Nanobody swaps against 1,4-dihydroxy-6-naphthoate synthase

This site asks a binder to cover exposed hydrophobic side chains while accommodating the charged groups, mostly acidic, that lie among them. The target is 1,4-dihydroxy-6-naphthoate synthase from Paenibacillus, possibly one domain of it. Nothing here is measured: structures and binding effects alike are predicted.

Target sequence: MVKPNLFCKVFIDTEIHQDELLHLINSEISGEVNKLEITNSTLIIEIRKNVEFDSVRSENLSDGFLFYKYYLEIEPFSEVVERDYIKAVADLLKKLWESNIGAVAACDFEDLLPRNSR

Starting nanobody: EVQLVESGGGLVQAGGSLRLSCAASGSIDGSYLMRWYRQAPGKQRELVASIFNTGTTNYVDSVKGRFTISRDNAENTLYLQMNSLKPEDTAVYYCWDFNLRDRGKTYWGQGTQVTVSS

Co-folded model of the target and the binder:
């Protein structure tokens, strides 16, 4: 049986500052913060500025998400049950969307994640 | 680290065909999204075609019906079949890879010149 890759990269379209994004994400996951990394019992999240950020190109429907201002690198913490990890990623996406933050997840388990109706 | 090497470019008369190849130094099984871009002299690099790991393809309007993107994961190669070539297709064509198994890093090829004479 081939084990799935659980790494998830989430592109974030927002005008809020990096520190505000950190606080918003941690309001959902309630983890330990170390610089731009948040860790709880389920996931490790690293916030990165996207060096390819381009507000004009981000409006291109075919590849716009690649030019969003930030992205998250998300991976499971330790030996977490896969189902619990995927649910935590899903809940984070919903929180971001409820806060009017664009988020596009790129990962091997996209079909198990909710879709943004917006 | 993945290296991408394009080939198959050259000089062709309008109405002719070319097939570009992009050989990857490693497995493209982890390639979430691969693309062809092109850059004409004095212009910005533009998207030409995309193919996702699911096989879903997208094309810029100017090449729809004329160009076909495909990938062969067994041969670690991305292709672009270009038919009915026009002088405005003259550009350096670049292969691009977004690899989830390499933490979502992106890679560029060196480019191959396509010149379409009238």
């Amino acid at each position: 049986m081939v084990k799935p890759n659980l790494f998830c990269k989430v592109f974030i379209d927002t005008e809020i500052h990096q520190d505000e994004l950190l606080h918003l994400i941690n309001s959902e996951i309630s983890g330990e913060v170390n610089k731009l990394e948040i860790t709880n019992s389920t996931l490790i999240i690293e916030i990165r500025k996207n060096v390819e950020f381009d507000s004009v190109r981000s409006e291109n429907l075919s590849d716009g998400f690649l030019f969003y201002k930030y992205y998250l690198e998300i991976e499971p913490f330790s030996e977490v049950v896969e189902r619990d990890y995927i649910k935590a990623v899903a809940d984070l996406l919903k929180k971001l969307w409820e806060s009017n933050i664009g988020a596009v997840a790129a990962c091997d388990f996209e079909d198990l994640l909710p879709r943004n109706s917006r | 680290e993945v290296q991408l090497v394009e080939s198959g470019g050259g000089l062709v008369q309008a109405g002719g065909s070319l097939r570009l190849s992009c050989a990857a130094s490693g497995s493209i099984d982890g390639s979430y999204l691969m693309r062809w871009y092109r850059q004409a002299p004095g212009k910005q690099r533009e998207l030409v075609a995309s193919i996702f790991n699911t096989g879903t393809t997208n094309y810029v309007d100017s090449v729809k019906g004329r160009f076909t993107i495909s990938r062969d994961n067994a041969e670690n190669t991305l292709y672009l079949q270009m038919n009915s070539l026009k002088p405005e297709d003259t550009a350096v064509y670049y292969c691009w890879d977004f690899n989830l198994r390499d933490r979502g890093k992106t890679y560029w090829g060196q480019g191959t010149q396509v010149t379409v004479s009238s």

Numbering is sequential along each chain, not an antibody scheme. Every swap is on the binder, and each mutant is compared with its parent, the best design so far.

With G104L, the binder is predicted to bind far worse. In the parent, this CDR3 glycine makes a backbone hydrogen bond to K9 on a target strand. The mutant has no reliable placement, perhaps because a side chain crowds that close approach.

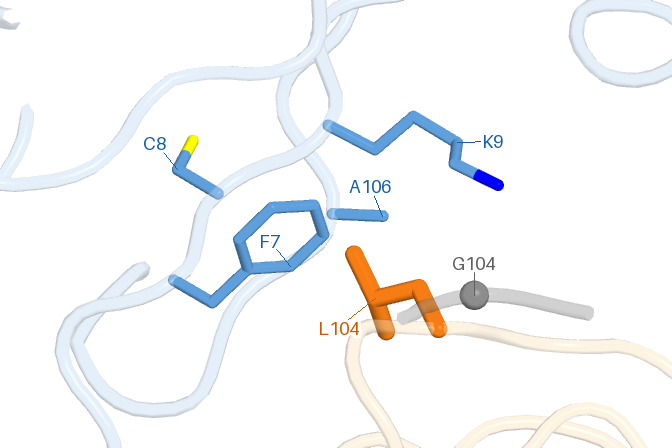
G104L beside target F7, C8, K9 and A106, with the old residue gray, the new one orange and the target blue. Each close-up shows one of several predicted models, with close polar atoms joined by dashes; the description keeps to bonds found in a majority of the models.

According to the prediction, N53R with W96F binds about as well as the parent. In CDR2, R53 gains a salt bridge to target D108, where asparagine had no steady partner. In CDR3, position 96 loses contact with target L66, which binder R35 now touches. Gain and loss may cancel, and neither swap is kept.

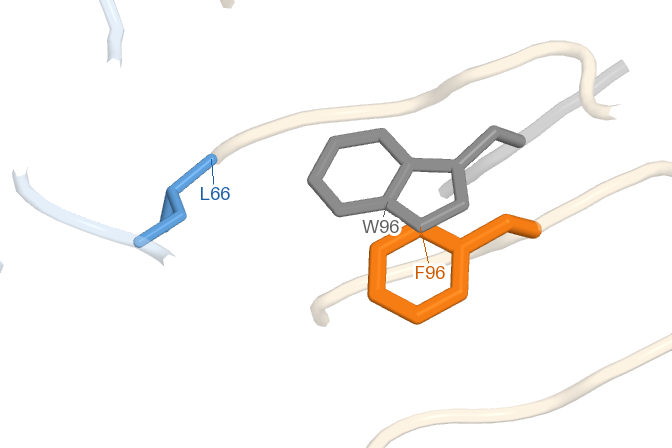
W96F beside target L66.

For F98P, computed affinity falls far below the parent's. The CDR3 phenylalanine lies against target K9, F11, L66 and A106. Proline removes that broad surface and constrains the backbone, either of which could explain why the mutant cannot be placed with confidence.

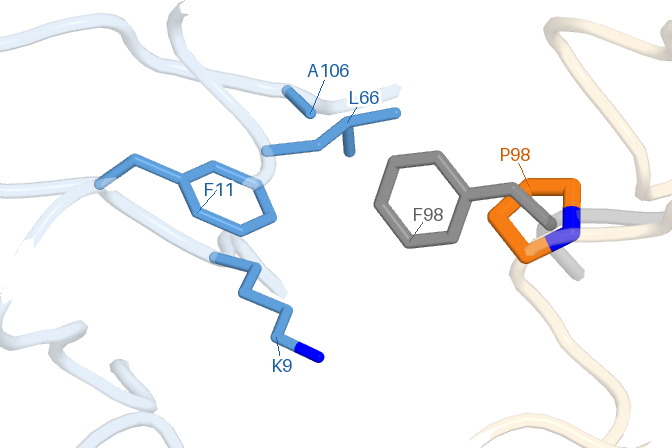
F98P laid onto the parent's pose, with target K9, F11, L66 and A106.

The L33I and G104L swaps severely compromise predicted affinity. L33 in CDR1 only grazes target L66, while G104 bonds to target K9. The mutant's position is uncertain, and since G104L is so costly alone, this says little about I33.

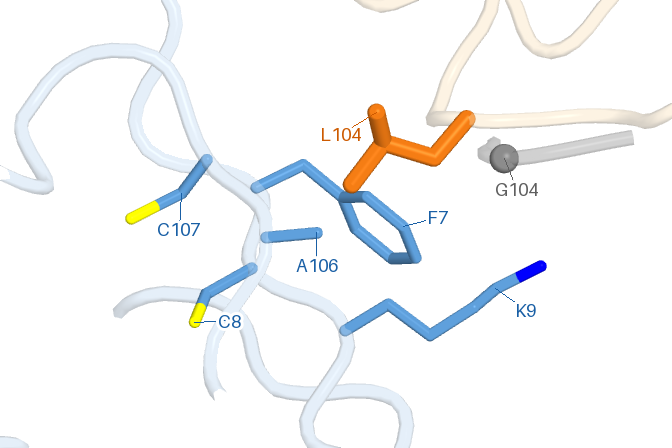
G104L with target F7, C8, K9, A106 and C107.

As for G104N, the binder ends up binding far worse in the model. No dependable complex shows whether the bond to target K9 survives. A polar side chain fails as leucine does, suggesting a need for glycine's small size or backbone freedom.

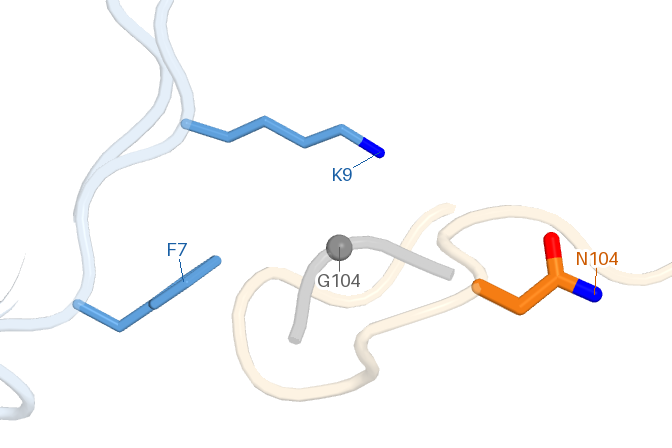
G104N laid onto the parent's pose, with target F7 and K9.

The Y32F, R35D, R103K mutant is predicted to bind worse than the parent. In CDR1, Y32 touches target A106 and hydrogen-bonds to E110, and R35 pairs with target D63. In CDR3, R103 pairs with target E73 and E75. The mutant's geometry is unresolved, but a missing hydroxyl, an acid facing an acid and a shorter cation could each contribute.

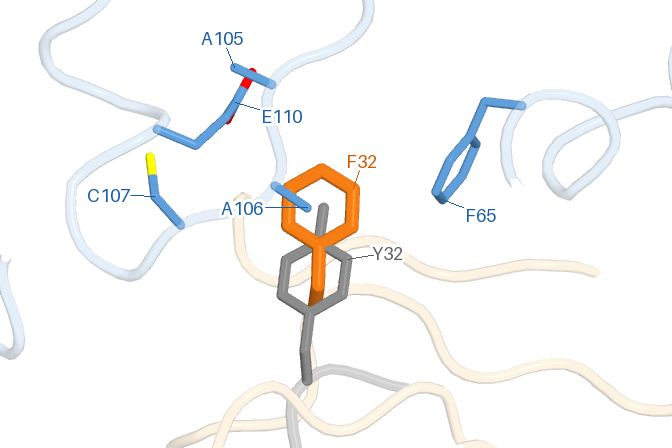
Y32F with target F65, A105, A106, C107 and E110.

For R103G, expected affinity drops sharply. Besides forming its salt bridges, the arginine rests against target F7. Glycine can supply neither charge nor packing surface, and no convincing complex emerges.

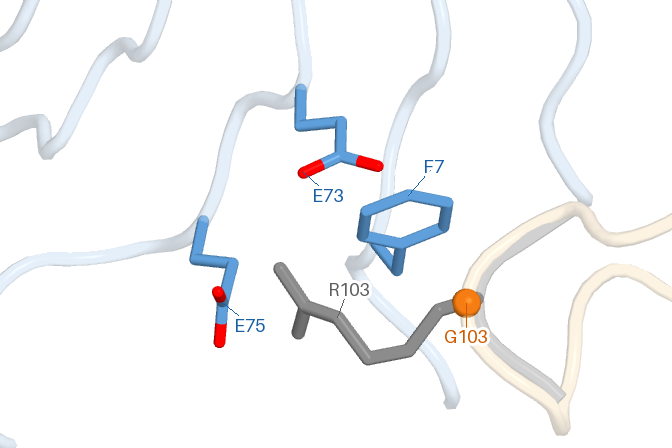
R103G with target F7, E73 and E75.

Together, Y32F, L100F and G104D greatly weaken predicted binding. The parent's Y32 meets target A106 and E110, and its CDR3 L100 covers target A106 and C107. The new contacts cannot be established, though losing the glycine beside target K9 may be enough to explain the drop.

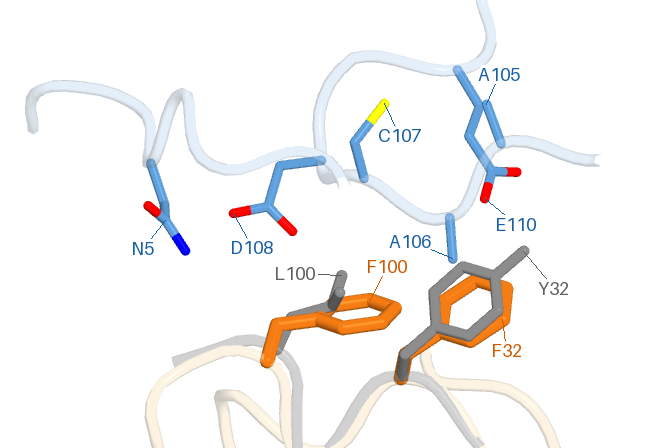
Y32F and L100F laid onto the parent's pose, with target N5, A105, A106, C107, D108 and E110.

With R35S, L100Y and R103I, modelled binding ends up far worse. The swaps remove the charges that pair with target D63, E73 and E75, and enlarge the side chain facing A106 and C107. Without a trustworthy pose, the cost cannot be divided. The starting design remains the parent.

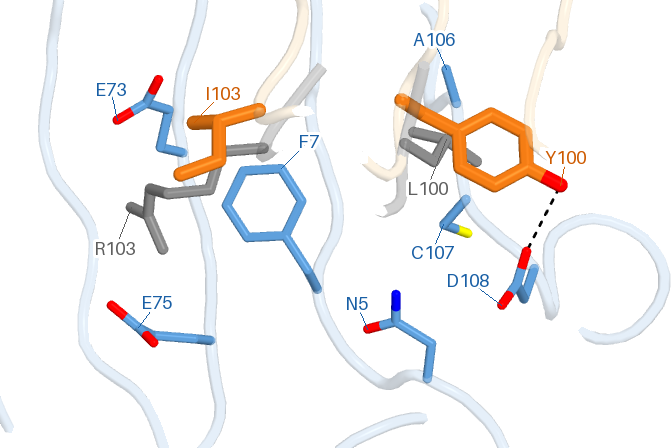
L100Y and R103I with target N5, F7, E73, E75, A106, C107 and D108.

According to the prediction, the F52W mutant binds better than the parent. This CDR2 phenylalanine has no lasting target contact, whereas tryptophan settles against F65 on a target helix. The larger ring probably spans a gap and buries more aromatic surface. This mutant becomes the parent.

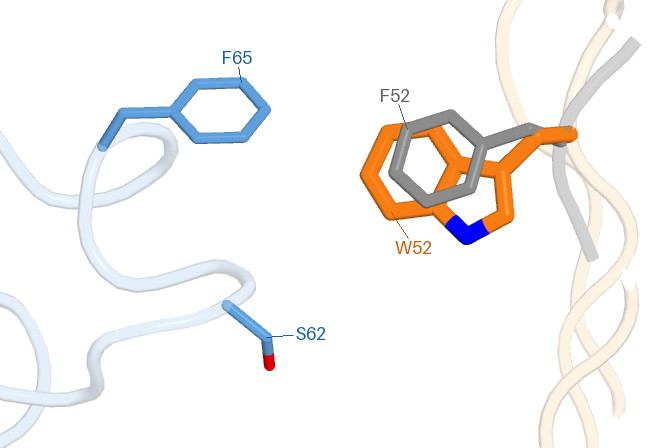
F52W with target S62 and F65.

For N53R with F98L, computed affinity rises above the parent's. Previously unengaged, position 53 now lies against target D108 and E110 and forms a salt bridge with E110. L98 retains only target F11 among the phenylalanine's partners, and binder R101 gains a salt bridge to target D108. Charge pairing may outweigh the lost packing, although neither swap is tested alone. Both carry forward.

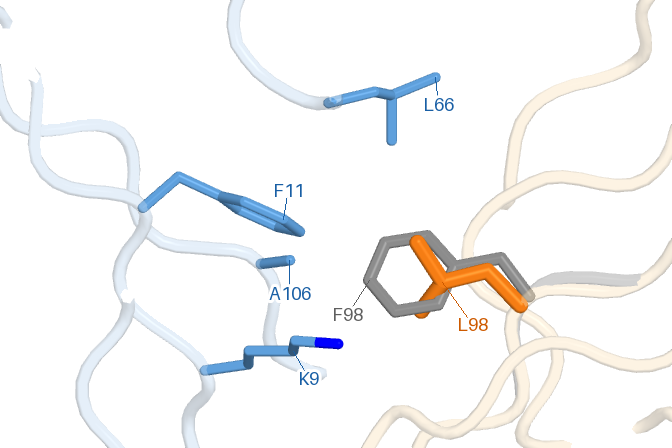
F98L with target K9, F11, L66 and A106.

The R35S, W96F and R103F swaps strongly boost predicted affinity. S35 gives up target D63, which instead takes a hydrogen bond from binder Y37 and touches binder L47, both in the framework. F96 keeps contact with target L66. F103 forfeits the salt bridges to target E73 and E75 but covers M1 as well as F7. Elsewhere, binder R53 gains a hydrogen bond to the target's D108 backbone, and binder R101 leaves target N5.

Exposed salt bridges often yield little once the cost of shedding water is paid, so the new contacts may be worth more. The gain belongs to the three swaps together, and all enter the new parent.

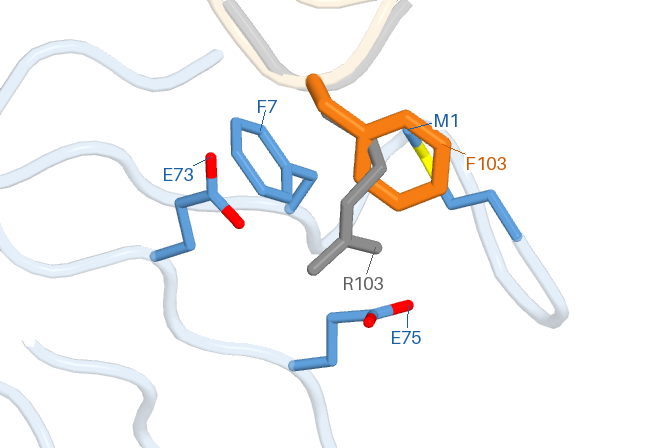
R103F with target M1, F7, E73 and E75.

As for R53F, the binder is expected to bind worse. Arginine hydrogen-bonds to the target backbone at C107 and D108 and pairs with E110, while phenylalanine merely leans on E110. This acidic patch appears to reward arginine's polar end more than bulk, and R53 stays.

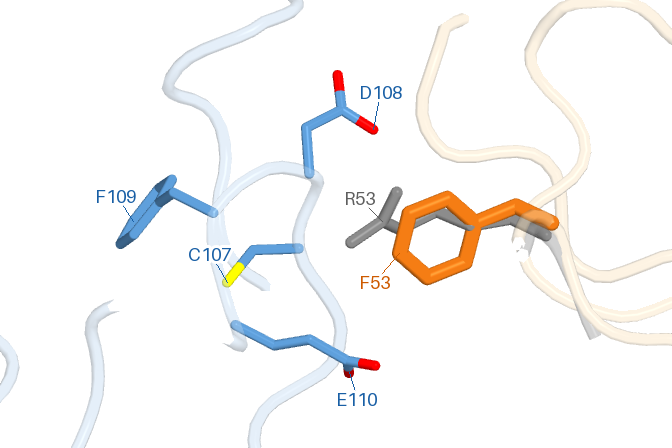
R53F with target C107, D108, F109 and E110.

The Y32W, F103G, T106D mutant is predicted to bind far worse than the parent. It changes the ring that bonds to target E110, removes the one covering M1 and F7, and puts an acid where CDR3 T106 hydrogen-bonds to target E52. Any of these could hurt, and the modelled complex is too uncertain to separate them.

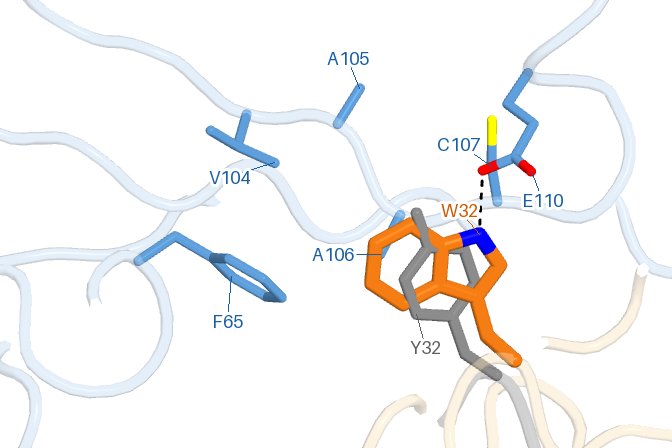
Y32W with target F65, V104, A105, A106, C107 and E110.

For L100P with F103G, modelled affinity decreases steeply. In the parent, L100 touches target F7, A106 and C107, and F103 touches target M1 and F7. The mutant finds no clear seat, plausibly because much of that nonpolar cover is gone and proline restricts the loop.

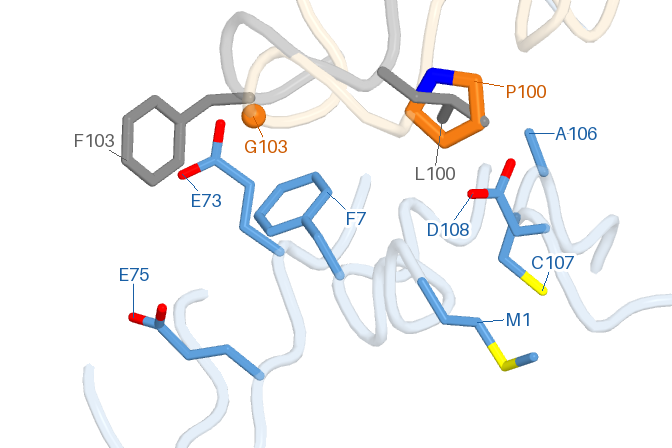
L100P and F103G with target M1, F7, E73, E75, A106, C107 and D108.

The F96W, L98F and F103R swaps badly compromise predicted affinity. These starting residues make their original contacts: W96 with target L66, F98 with target K9, F11, L66 and A106, and R103 with target F7, E73 and E75. However, position 103 leaves target M1, and binder R53 loses its hold on target D108 and its salt bridge to E110. The bulkier CDR3 may shift the binder at CDR2's expense, so richer local contacts need not mean a better interface.

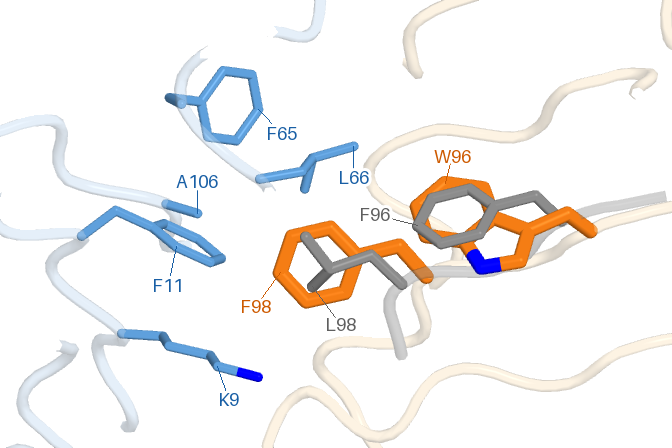
L98F and F96W with target K9, F11, F65, L66 and A106.

With Y32I, computed binding ends up far worse. Tyrosine lies against target A106 and E110 and hydrogen-bonds to the latter. Isoleucine is shorter, branched and without a hydroxyl, so it probably cannot fill that role, and no reliable arrangement is found.

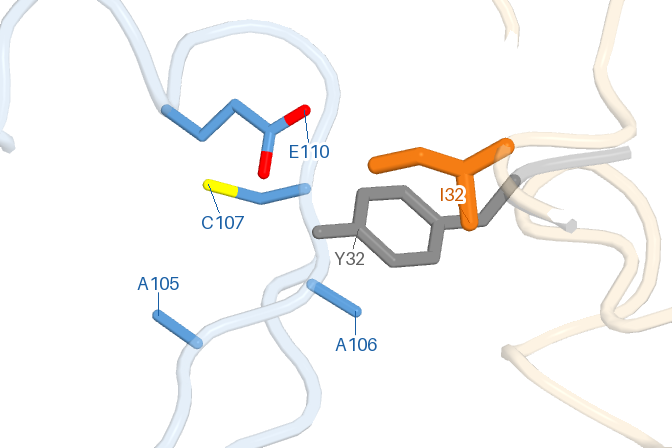
Y32I with target A105, A106, C107 and E110.

According to the prediction, R53K with F96V binds far worse than the parent. Lysine keeps the charge but lacks arginine's spread of donors for target C107, D108 and E110, and valine may fall short of target L66. The mutant's placement is doubtful, so both explanations remain inferences.

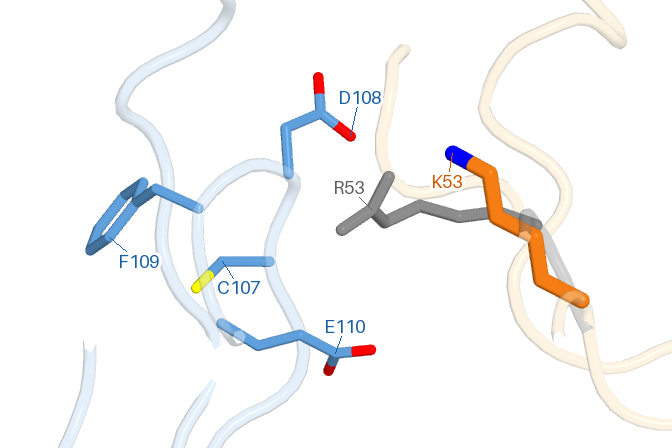
R53K with target C107, D108, F109 and E110.

The best design carries R35S, F52W, N53R, W96F, F98L and R103F. It has a confidently modelled interface and is predicted to bind far better than the start.

Final sequence: EVQLVESGGGLVQAGGSLRLSCAASGSIDGSYLMSWYRQAPGKQRELVASIWRTGTTNYVDSVKGRFTISRDNAENTLYLQMNSLKPEDTAVYYCFDLNLRDFGKTYWGQGTQVTVSS

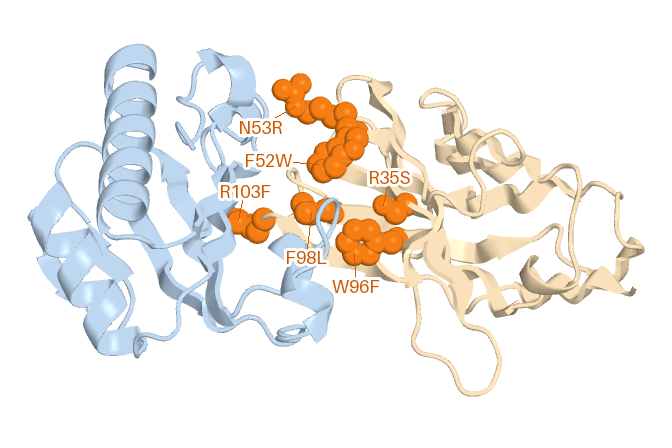
The final complex, with the target pale blue, the binder pale orange and side chains that differ from the start as orange spheres.

The predictions favor a binder that covers the target's nonpolar surface with well-fitted side chains. Tryptophan at 52, against target F65, is the one gain isolated by a single swap. In CDR3, the favored combination puts F96 on target L66, L98 on target F11, L100 across target F7, A106 and C107, and F103 on target M1 and F7.

At the target's acids, they favor tyrosine at 32 for E110, arginine at 53 for E110 and the nearby backbone, and arginine at 101 for D108. In the best combination, a small serine at 35 leaves target D63 to binder Y37 and L47, while binder T106 and W108 hydrogen-bond to target E52. Position 104 is best left as glycine, close to target K9. The predictions argue against proline at 98, glycine at 103, isoleucine at 32, phenylalanine at 53, and restoring W96, F98 and R103 together.